# Reading a Nanobody Interface on a DUF1398 Domain, Mutation by Mutation

The target is a DUF1398 domain-containing protein from Actinomycetota; the name marks a domain of unknown function. The binder is a nanobody of 116 residues. Residues are numbered sequentially along each chain.

Target sequence: MSSAIENLQAAHERAAQLRPRAHGFPLVAEVLRQAGVNRYHHSIPSGTTLYLTDAGAVVMQADPVVSGMTDVAPWNRDALIAAIRTDQAGDTSYSQFTRSCWEAGVVNYDVDLSGRTCTYAGAGGEQYVESYPQVEVDQR

The site combines several surfaces. One helix offers Q9, H12, E13, A16 and Q17, and the loop after it brings R19, P20, R21 and G24. F25 and V28 follow on the next helix. Strand residues Y40, T49, Y51, M60, Y109, C118 and Y120 add a largely aromatic and greasy area. D87, T92, S93, Y94 and S95 form another edge.

Starting nanobody sequence: QVQLVESGGGLVQPRGSLRLSCAASGFTDDYILMSWYRQAPGKEREMVSTIFSNNGRTNYSDSVKGRFTISRDNAKNTVYLHMNSLKPEDTAVYYCNAIFPLRDPWGQGTQVTVSS

The predicted pose of the binder on its target:
Amino acid sequence: MSSAIENLQAAHERAAQLRPRAHGFPLVAEVLRQAGVNRYHHSIPSGTTLYLTDAGAVVMQADPVVSGMTDVAPWNRDALIAAIRTDQAGDTSYSQFTRSCWEAGVVNYDVDLSGRTCTYAGAGGEQYVESYPQVEVDQR
Amino acid sequence: QVQLVESGGGLVQPRGSLRLSCAASGFTDDYILMSWYRQAPGKEREMVSTIFSNNGRTNYSDSVKGRFTISRDNAKNTVYLHMNSLKPEDTAVYYCNAIFPLRDPWGQGTQVTVSS
């Protein structure tokens, strides 16, 4: 197993140990950043995540969200924002969030851990960018 | 958020056993890491055990090593915590949590009580 895979696994395990004390995603993102993850890219239909790390690239392959031939919905920025706000309010499951993004025309998202941004992208080159807060993570 | 549903808690005698279940309700089963936590009265919530979705790698806190086993059923998208040789110190509300690419939902918790 490569050192990049070992680093990524260790970072997720560390995030799990720390989570009772801090917010969810911003904490996980900061722990990944400290472990050398620079950014990652998630393809919604395929369920594929590519992590770019100081120690090399790693693919995490989950089950595909879609199968067969399927159309990509037109980009709908307002629907995407609504899906994000509904999700932040705790009103949907993760599968509902991913489905809502897909139905709003989102094909992937990219997390830049240095800039603390999430970029949602459509098939026609459309983009919507949100930032997440910095959190302190101690080396306890 | 993903709805995580814990079950299997209850009252048990010392040295007894329980199996907790955590099922992710919803369409997708693309979690990265699923974890069990517990919180005893007056104490901070602590990690108990973790399991990775991709390769089943596990981790355990020192207080439960050798007594608890985490496992998963890929077909059901369910993670189990098999608790053996239970002690009164294991009395707590047990929570499951999952990390997804942009989400990390929590379950509502299930009570485990080991009589003293």

In the starting complex, the binder's CDR3 does much of the work. Its L102 packs on the target's F25, Y109 and Y120, its R103 forms a salt bridge with D87, and its D104 forms one with R19. From CDR2, the binder's F52 packs on Q9, H12 and E13, while R57 pairs with E13.

All the structures are modelled, and every verdict on binding comes from a predicted interface rather than an experiment. Whether any of these designs really binds is unknown. Each mutant is compared with the parent sequence, meaning the best design so far.

## Mutant 1: P101M and L102V

Both mutations sit side by side in CDR3. Predicted binding is far weaker, so the parent sequence stays as it is.

In the parent sequence, P101 makes a backbone H-bond to the target's Y40 and packs on H42 and Y109. L102 packs on the target's F25, Y109 and Y120. The model places neither M101 nor V102 with confidence, so their new contacts can't be read. One possible reason is that valine, being smaller than leucine, fills this greasy area less well.

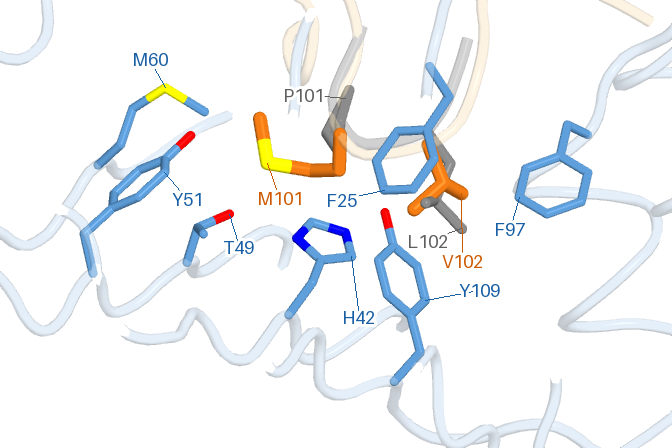
P101M and L102V near the target's F25, H42, T49, Y51, M60, F97 and Y109, with the old side chains in gray, the new ones in orange and the target's residues in blue. Each close-up shows one of several predicted models, with close polar atoms joined by dashes; the discussion ignores those that don't recur across predictions.

## Mutant 2: F27Q and R57K

F27Q is in CDR1 and R57K in CDR2. The pair is favored by the calculation, and both mutations enter the parent sequence.

F27 only grazes the target's S95 and R99, and Q27 makes similarly light contact with S93 and S95. At position 57, arginine has an H-bond to the target's Q9 and a salt bridge with E13. Lysine keeps the salt bridge but not the H-bond, probably because it still carries the positive charge that suits E13. Elsewhere, the binder's N54 gains an H-bond to Q9, and Q3 now packs on T92 and H-bonds to its backbone. P101 no longer packs on Y109. The gain belongs to the pair, as neither mutation is tested alone.

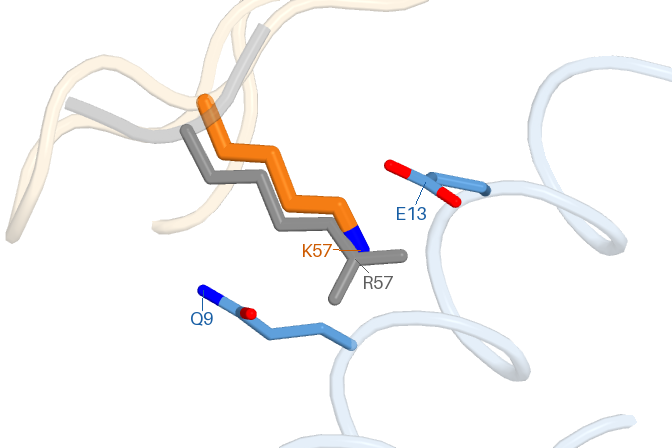
R57K beside the target's Q9 and E13.

## Mutant 3: L102V and R103Y

These are neighbors in CDR3. The mutant is predicted to bind much worse, and the parent sequence is unchanged.

L102 now packs on the target's F25, F97, Y109, C118 and Y120. R103 packs on D87 and Y94, forms a salt bridge with D87 and H-bonds to the backbone of T92. Neither replacement has a reliable position in the model. Tyrosine lacks arginine's positive charge, so losing the salt bridge with D87 is a likely part of the cost, alongside the smaller side chain at 102.

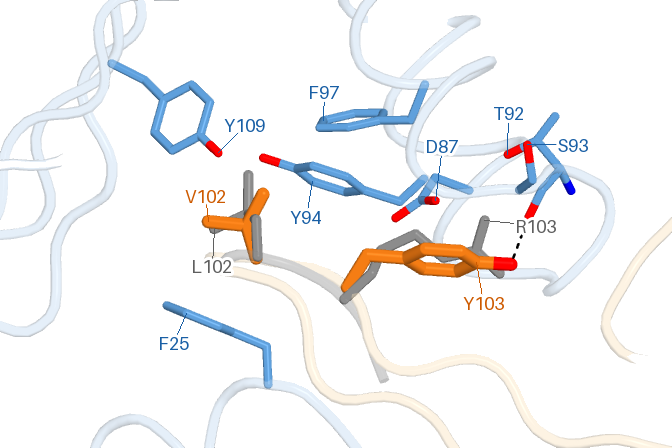
L102V and R103Y near the target's F25, D87, T92, S93, Y94, F97 and Y109.

## Mutant 4: T50P and D104E

T50P is in CDR2 and D104E in CDR3. Together they are predicted to be advantageous, and the parent sequence now carries both.

T50 brushes the target's E13 and A16, whereas P50 packs on E13. D104 has a salt bridge with R19, packs on R19 and G24, and H-bonds to the backbone of F25. E104 keeps that last H-bond, adds a backbone H-bond to R19, and packs on R19, F25 and V28, though the salt bridge is no longer seen. Glutamate's extra length may explain the wider packing. The binder's N59 also gains an H-bond to E13, and I99 packs on A16. In exchange, L33 and F52 stop packing on H12, and Y37 on A16.

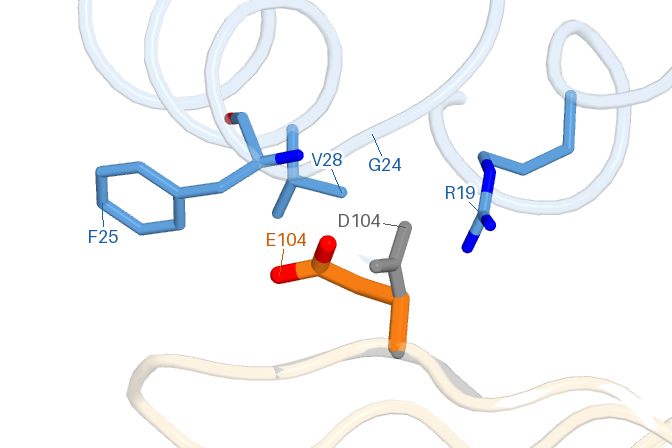
D104E beside the target's R19, G24, F25 and V28.

## Mutant 5: K57N and F100M

K57N is in CDR2 and F100M in CDR3. The combination is computed to be highly unfavorable, and the parent sequence is kept.

The contacts hardly change. Both K57 and N57 only skim the target's Q9, and both F100 and M100 pack on Y94. The contact list therefore doesn't explain the size of the drop. One inference is that methionine, without an aromatic ring, is a poorer partner for Y94, but the loss of lysine's charge could matter too.

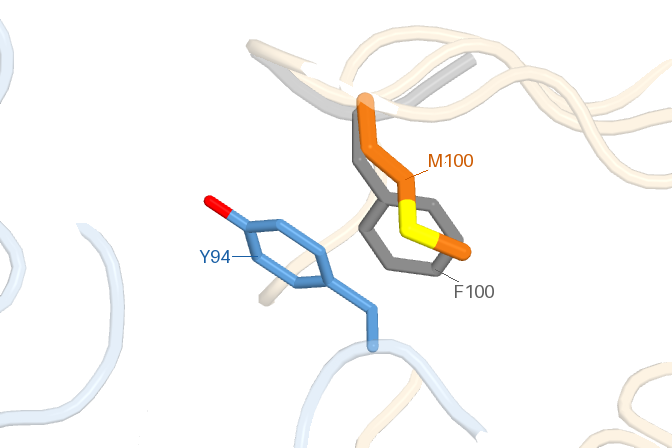
F100M beside the target's Y94.

## Mutant 6: F52N and N97W

F52N falls in CDR2 and N97W in CDR3. Predicted binding is much weaker, and neither mutation is carried forward.

F52 packs on the target's Q9 and E13, while N97 makes only light contact with R19. Neither N52 nor W97 is placed confidently. Asparagine is smaller than phenylalanine and has no ring, so packing over the helix is probably lost. Tryptophan's bulk may be hard to fit at 97, but the pair can't separate the two effects.

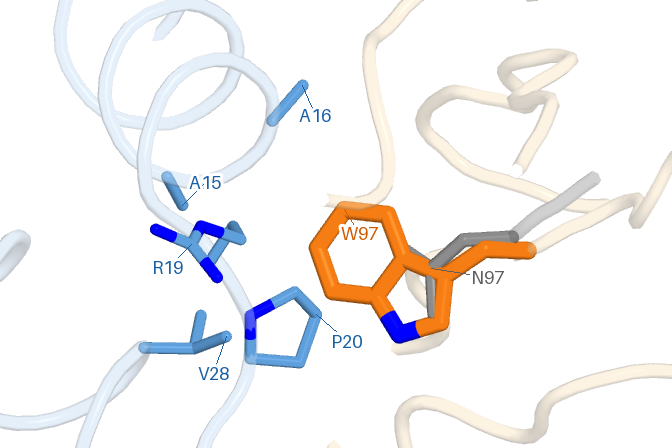
N97W near the target's A15, A16, R19, P20 and V28.

## Mutant 7: L33H and E104L

L33H is in CDR1 and E104L in CDR3. The calculation strongly disfavors this mutant, and the parent sequence remains.

L33 lightly touches the target's H12, E13 and A16. E104 holds R19 through a backbone H-bond, packs on R19, F25 and V28, and H-bonds to the backbone of F25. The model gives no dependable position for H33 or L104. Leucine has neither charge nor H-bonding groups in its side chain, so it can't replace glutamate's bond to F25.

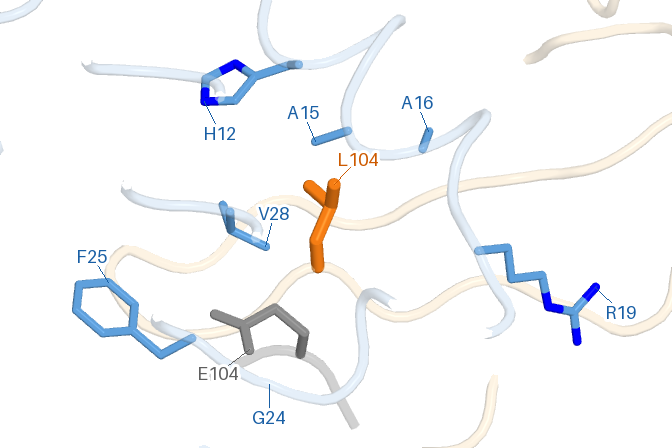
E104L near the target's H12, A15, A16, R19, G24, F25 and V28.

## Mutant 8: I32R and L33S

Two neighboring CDR1 residues change here. The result is predicted to be very damaging, and the parent sequence stands.

R32 looks good on paper: it keeps I32's packing on the target's H12 and M60 and adds H-bonds to T49 and Y51. S33, by contrast, has no lasting contact with the target, where L33 at least grazed H12, E13 and A16. Serine is small and polar, so lost greasy contact may contribute. The contacts at 32 give no reason for the drop, a reminder that extra H-bonds don't guarantee a better prediction.

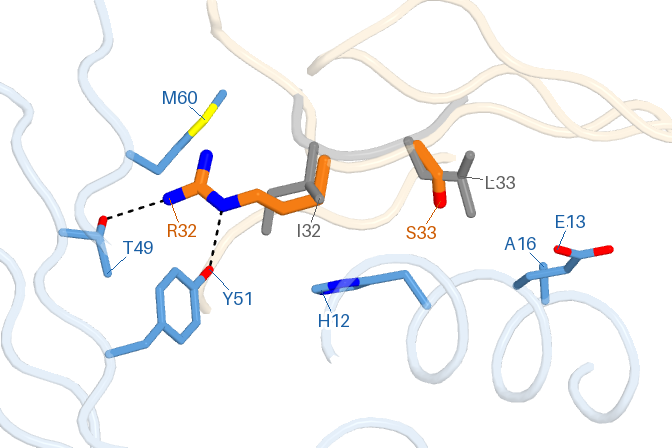
I32R and L33S near the target's H12, E13, A16, T49, Y51 and M60.

## Mutant 9: L33R and N55R

L33R is in CDR1 and N55R in CDR2. This mutant is predicted to bind far worse, and the parent sequence doesn't change.

L33 sits lightly against the target's H12, E13 and A16, and N55 lightly against Q9. Neither arginine is modelled with confidence. At 33, a long, charged side chain replaces a greasy one, which probably suits this close-packed spot poorly. How much N55R adds can't be told.

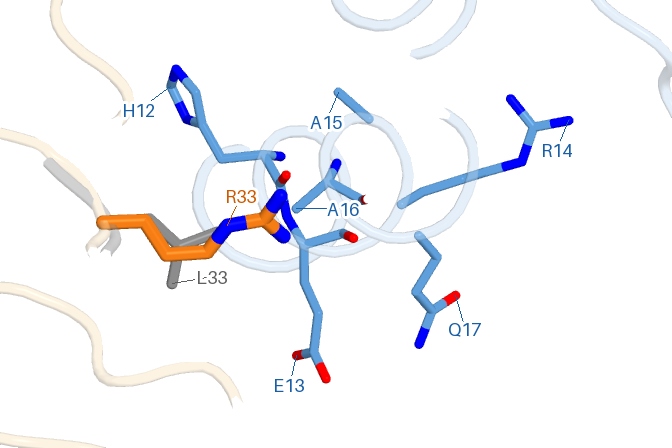
L33R laid onto the earlier design's pose, near the target's H12, E13, R14, A15, A16 and Q17.

## Mutant 10: N55D and I99T

N55D is in CDR2 and I99T in CDR3. Predicted binding is stronger, and both mutations join the parent sequence.

N55 barely reaches the target's Q9, while D55 H-bonds to it. I99 packs on A16 and V28; T99 gives that up for an H-bond to R19. The binder's Q1 also gains a backbone-to-backbone H-bond with S93. A plausible reading is that polar side chains suit polar Q9 and R19, though the two mutations share the credit.

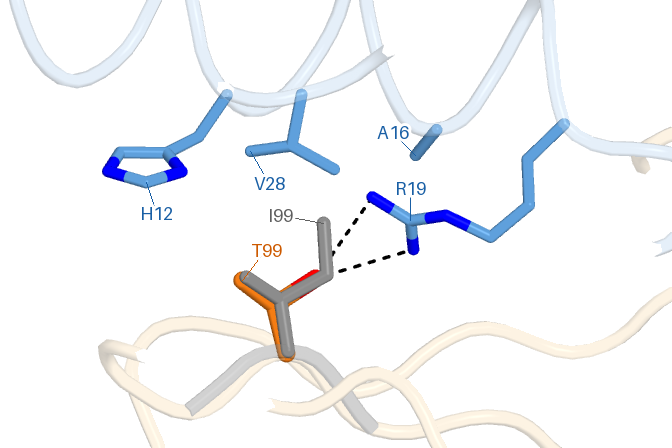
I99T near the target's H12, A16, R19 and V28.

## Mutant 11: K57S and E104D

K57S is in CDR2 and E104D in CDR3. The pair is computed to be strongly unfavorable, so the parent sequence holds.

Position 57 still only skims the target's Q9. D104 regains a salt bridge with R19 and packs on R19 and G24, but it loses the packing on F25 and V28 and the H-bond to F25's backbone. Aspartate is shorter, so reach as well as charge seems to matter. Q1 and Q3 also lose their H-bonds to S93 and to the backbone of Y94, even as Q3 packs on T92 and N97 on R19.

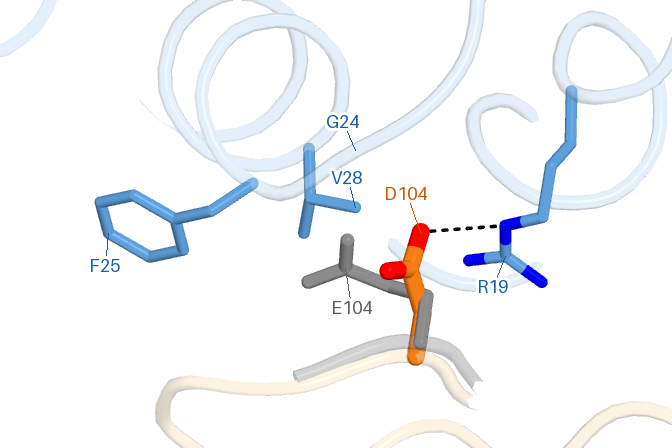
E104D beside the target's R19, G24, F25 and V28.

## Mutant 12: N59H and P101M

N59H is in CDR2 and P101M in CDR3. Binding is predicted to be far weaker, and the parent sequence is retained.

H59 keeps N59's H-bond to the target's E13 and packs on it as well. M101 packs on Y40, T49, Y51 and Y94, more residues than P101 does, but the backbone H-bond to Y40 is gone. That loss may outweigh the added packing. The H-bonds from Q1 and Q3 disappear too, as does L102's packing on C118.

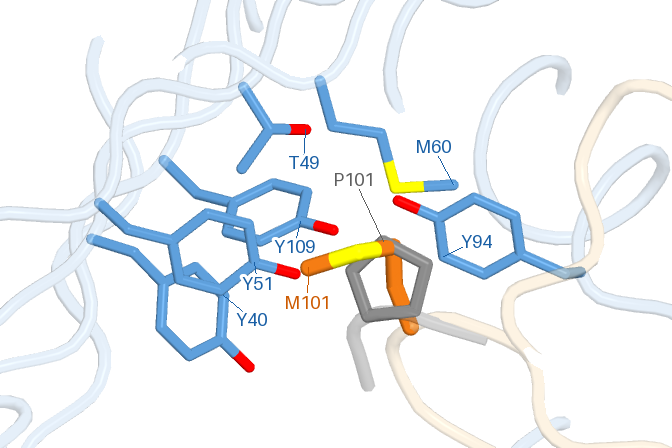
P101M near the target's Y40, T49, Y51, M60, Y94 and Y109.

## Mutant 13: P50K and D55I

Both mutations are in CDR2. The prediction is much worse, and the parent sequence is kept.

P50 packs on the target's E13, and D55 H-bonds to Q9. Neither new side chain has a trustworthy position. Isoleucine's side chain can't form an H-bond, so the link to Q9 is probably lost. Lysine's charge ought to suit E13, so simple charge matching doesn't account for the result.

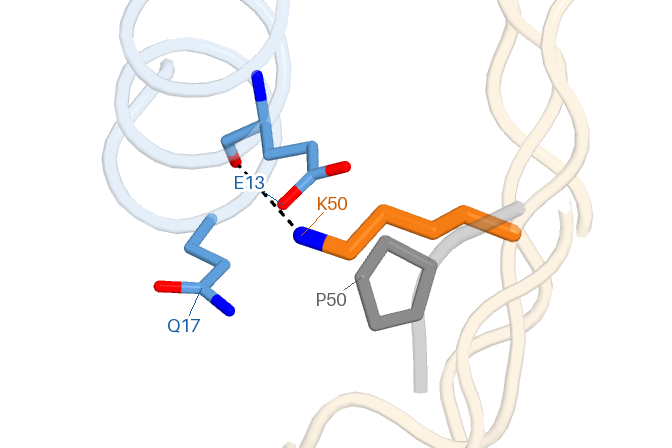
P50K beside the target's E13 and Q17.

## Mutant 14: F100I and E104L

Both mutations are in CDR3. The mutant is heavily disfavored by the calculation, and the parent sequence stays.

I100 still packs on the target's Y94, but without an aromatic ring. L104 makes a backbone H-bond to R19 and packs on R19, G24 and V28, yet it loses F25 altogether. L33 gains packing on H12 and N97 on R19, while Q1 loses its H-bond with S93. Replacing glutamate's negative charge beside R19 with a greasy side chain is a likely cost.

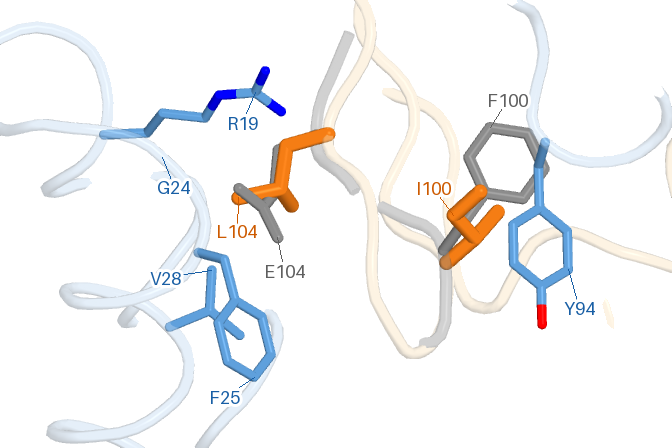
F100I and E104L near the target's R19, G24, F25, V28 and Y94.

## Mutant 15: I32V and E104R

I32V is in CDR1 and E104R in CDR3. Predicted binding falls sharply, and the parent sequence is unchanged.

I32 packs on the target's H12 and M60, and E104 on R19, F25 and V28. The model settles neither V32 nor R104. Arginine at 104 would bring a positive charge towards the target's own R19, so repulsion is a reasonable inference. Valine is a milder change, but its share is unknown.

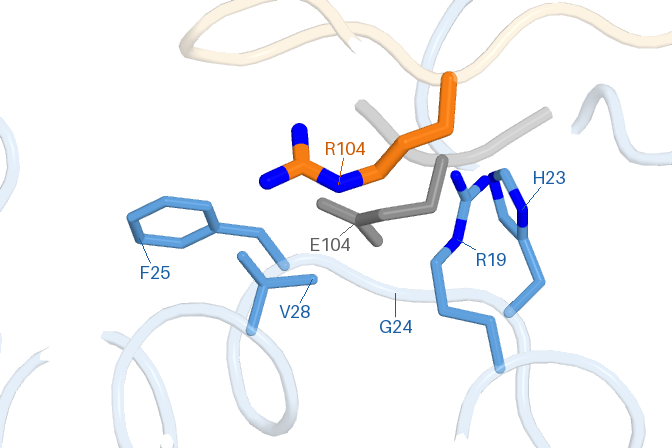
E104R near the target's R19, H23, G24, F25 and V28.

## Mutant 16: G26I and T99L

G26I is in CDR1 and T99L in CDR3. The pair is predicted to be severely damaging, and neither mutation is kept.

Both G26 and I26 merely graze the target's S95. L99 packs on H12 and V28 but gives up T99's H-bond to R19, which may be part of the cost. L33 gains packing on H12, while the H-bonds from Q1 and Q3 vanish and L102 leaves C118.

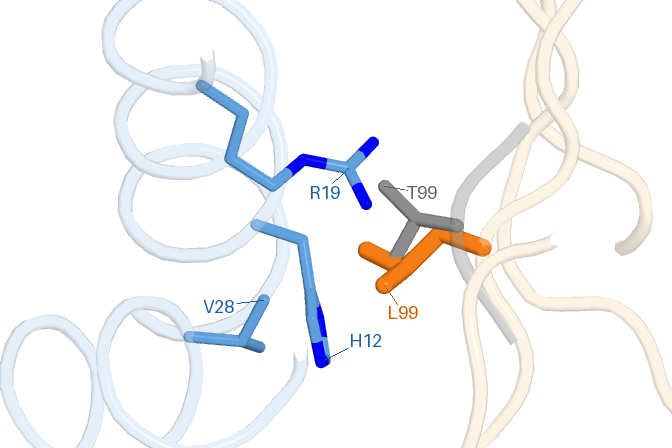
T99L beside the target's H12, R19 and V28.

## The best design

The overall best is Mutant 10, which carries F27Q, T50P, N55D, R57K, I99T and D104E. It is predicted to bind far better than the starting nanobody, with a confidently modelled interface.

Final nanobody sequence: QVQLVESGGGLVQPRGSLRLSCAASGQTDDYILMSWYRQAPGKEREMVSPIFSNDGKTNYSDSVKGRFTISRDNAKNTVYLHMNSLKPEDTAVYYCNATFPLREPWGQGTQVTVSS

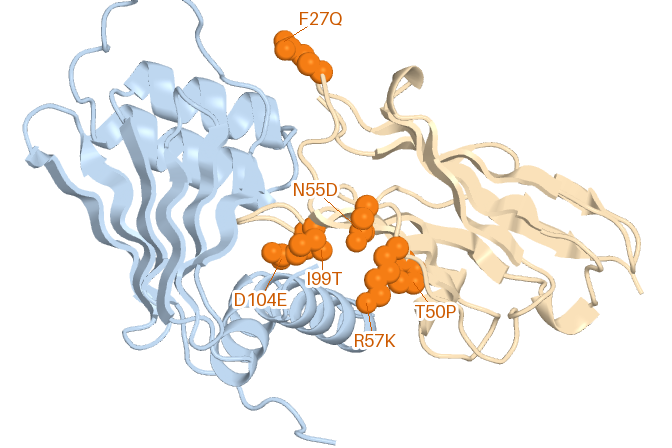
The whole final complex, with the target in pale blue, the binder in pale orange and the side chains that differ from the start as orange spheres.

## What this target wants from a binder

Every mutant changes two positions, so these lessons are what the predictions favor, not proof about single residues.

CDR3 carries the center. The predictions favor leucine at 102 against the target's F25, F97, Y109 and C118; valine fares badly in both of its mutants. Proline at 101, with its backbone H-bond to Y40, is preferred to methionine. An aromatic at 100 suits Y94, and a positive charge at 103 suits D87. Position 104 favors a side chain that is both negative and long: glutamate reaches R19, F25 and V28, while aspartate, leucine and arginine all appear in much weaker mutants. At 99, a small polar residue that H-bonds to R19 looks better than a greasy one.

CDR2 covers the first helix. Phenylalanine at 52 and proline at 50 pack there, aspartate at 55 H-bonds to Q9, and asparagine at 59 H-bonds to E13. A positive residue at 57 is the safer choice, even though its contacts in the later models are slight. In CDR1, greasy residues at 32 and 33 are favored near H12.

Avoid shortening or recharging the CDR3 core, and avoid polar or charged residues at 33. Be wary, too, of judging a mutation by its contact count: several mutants gain contacts and are still predicted to bind far worse.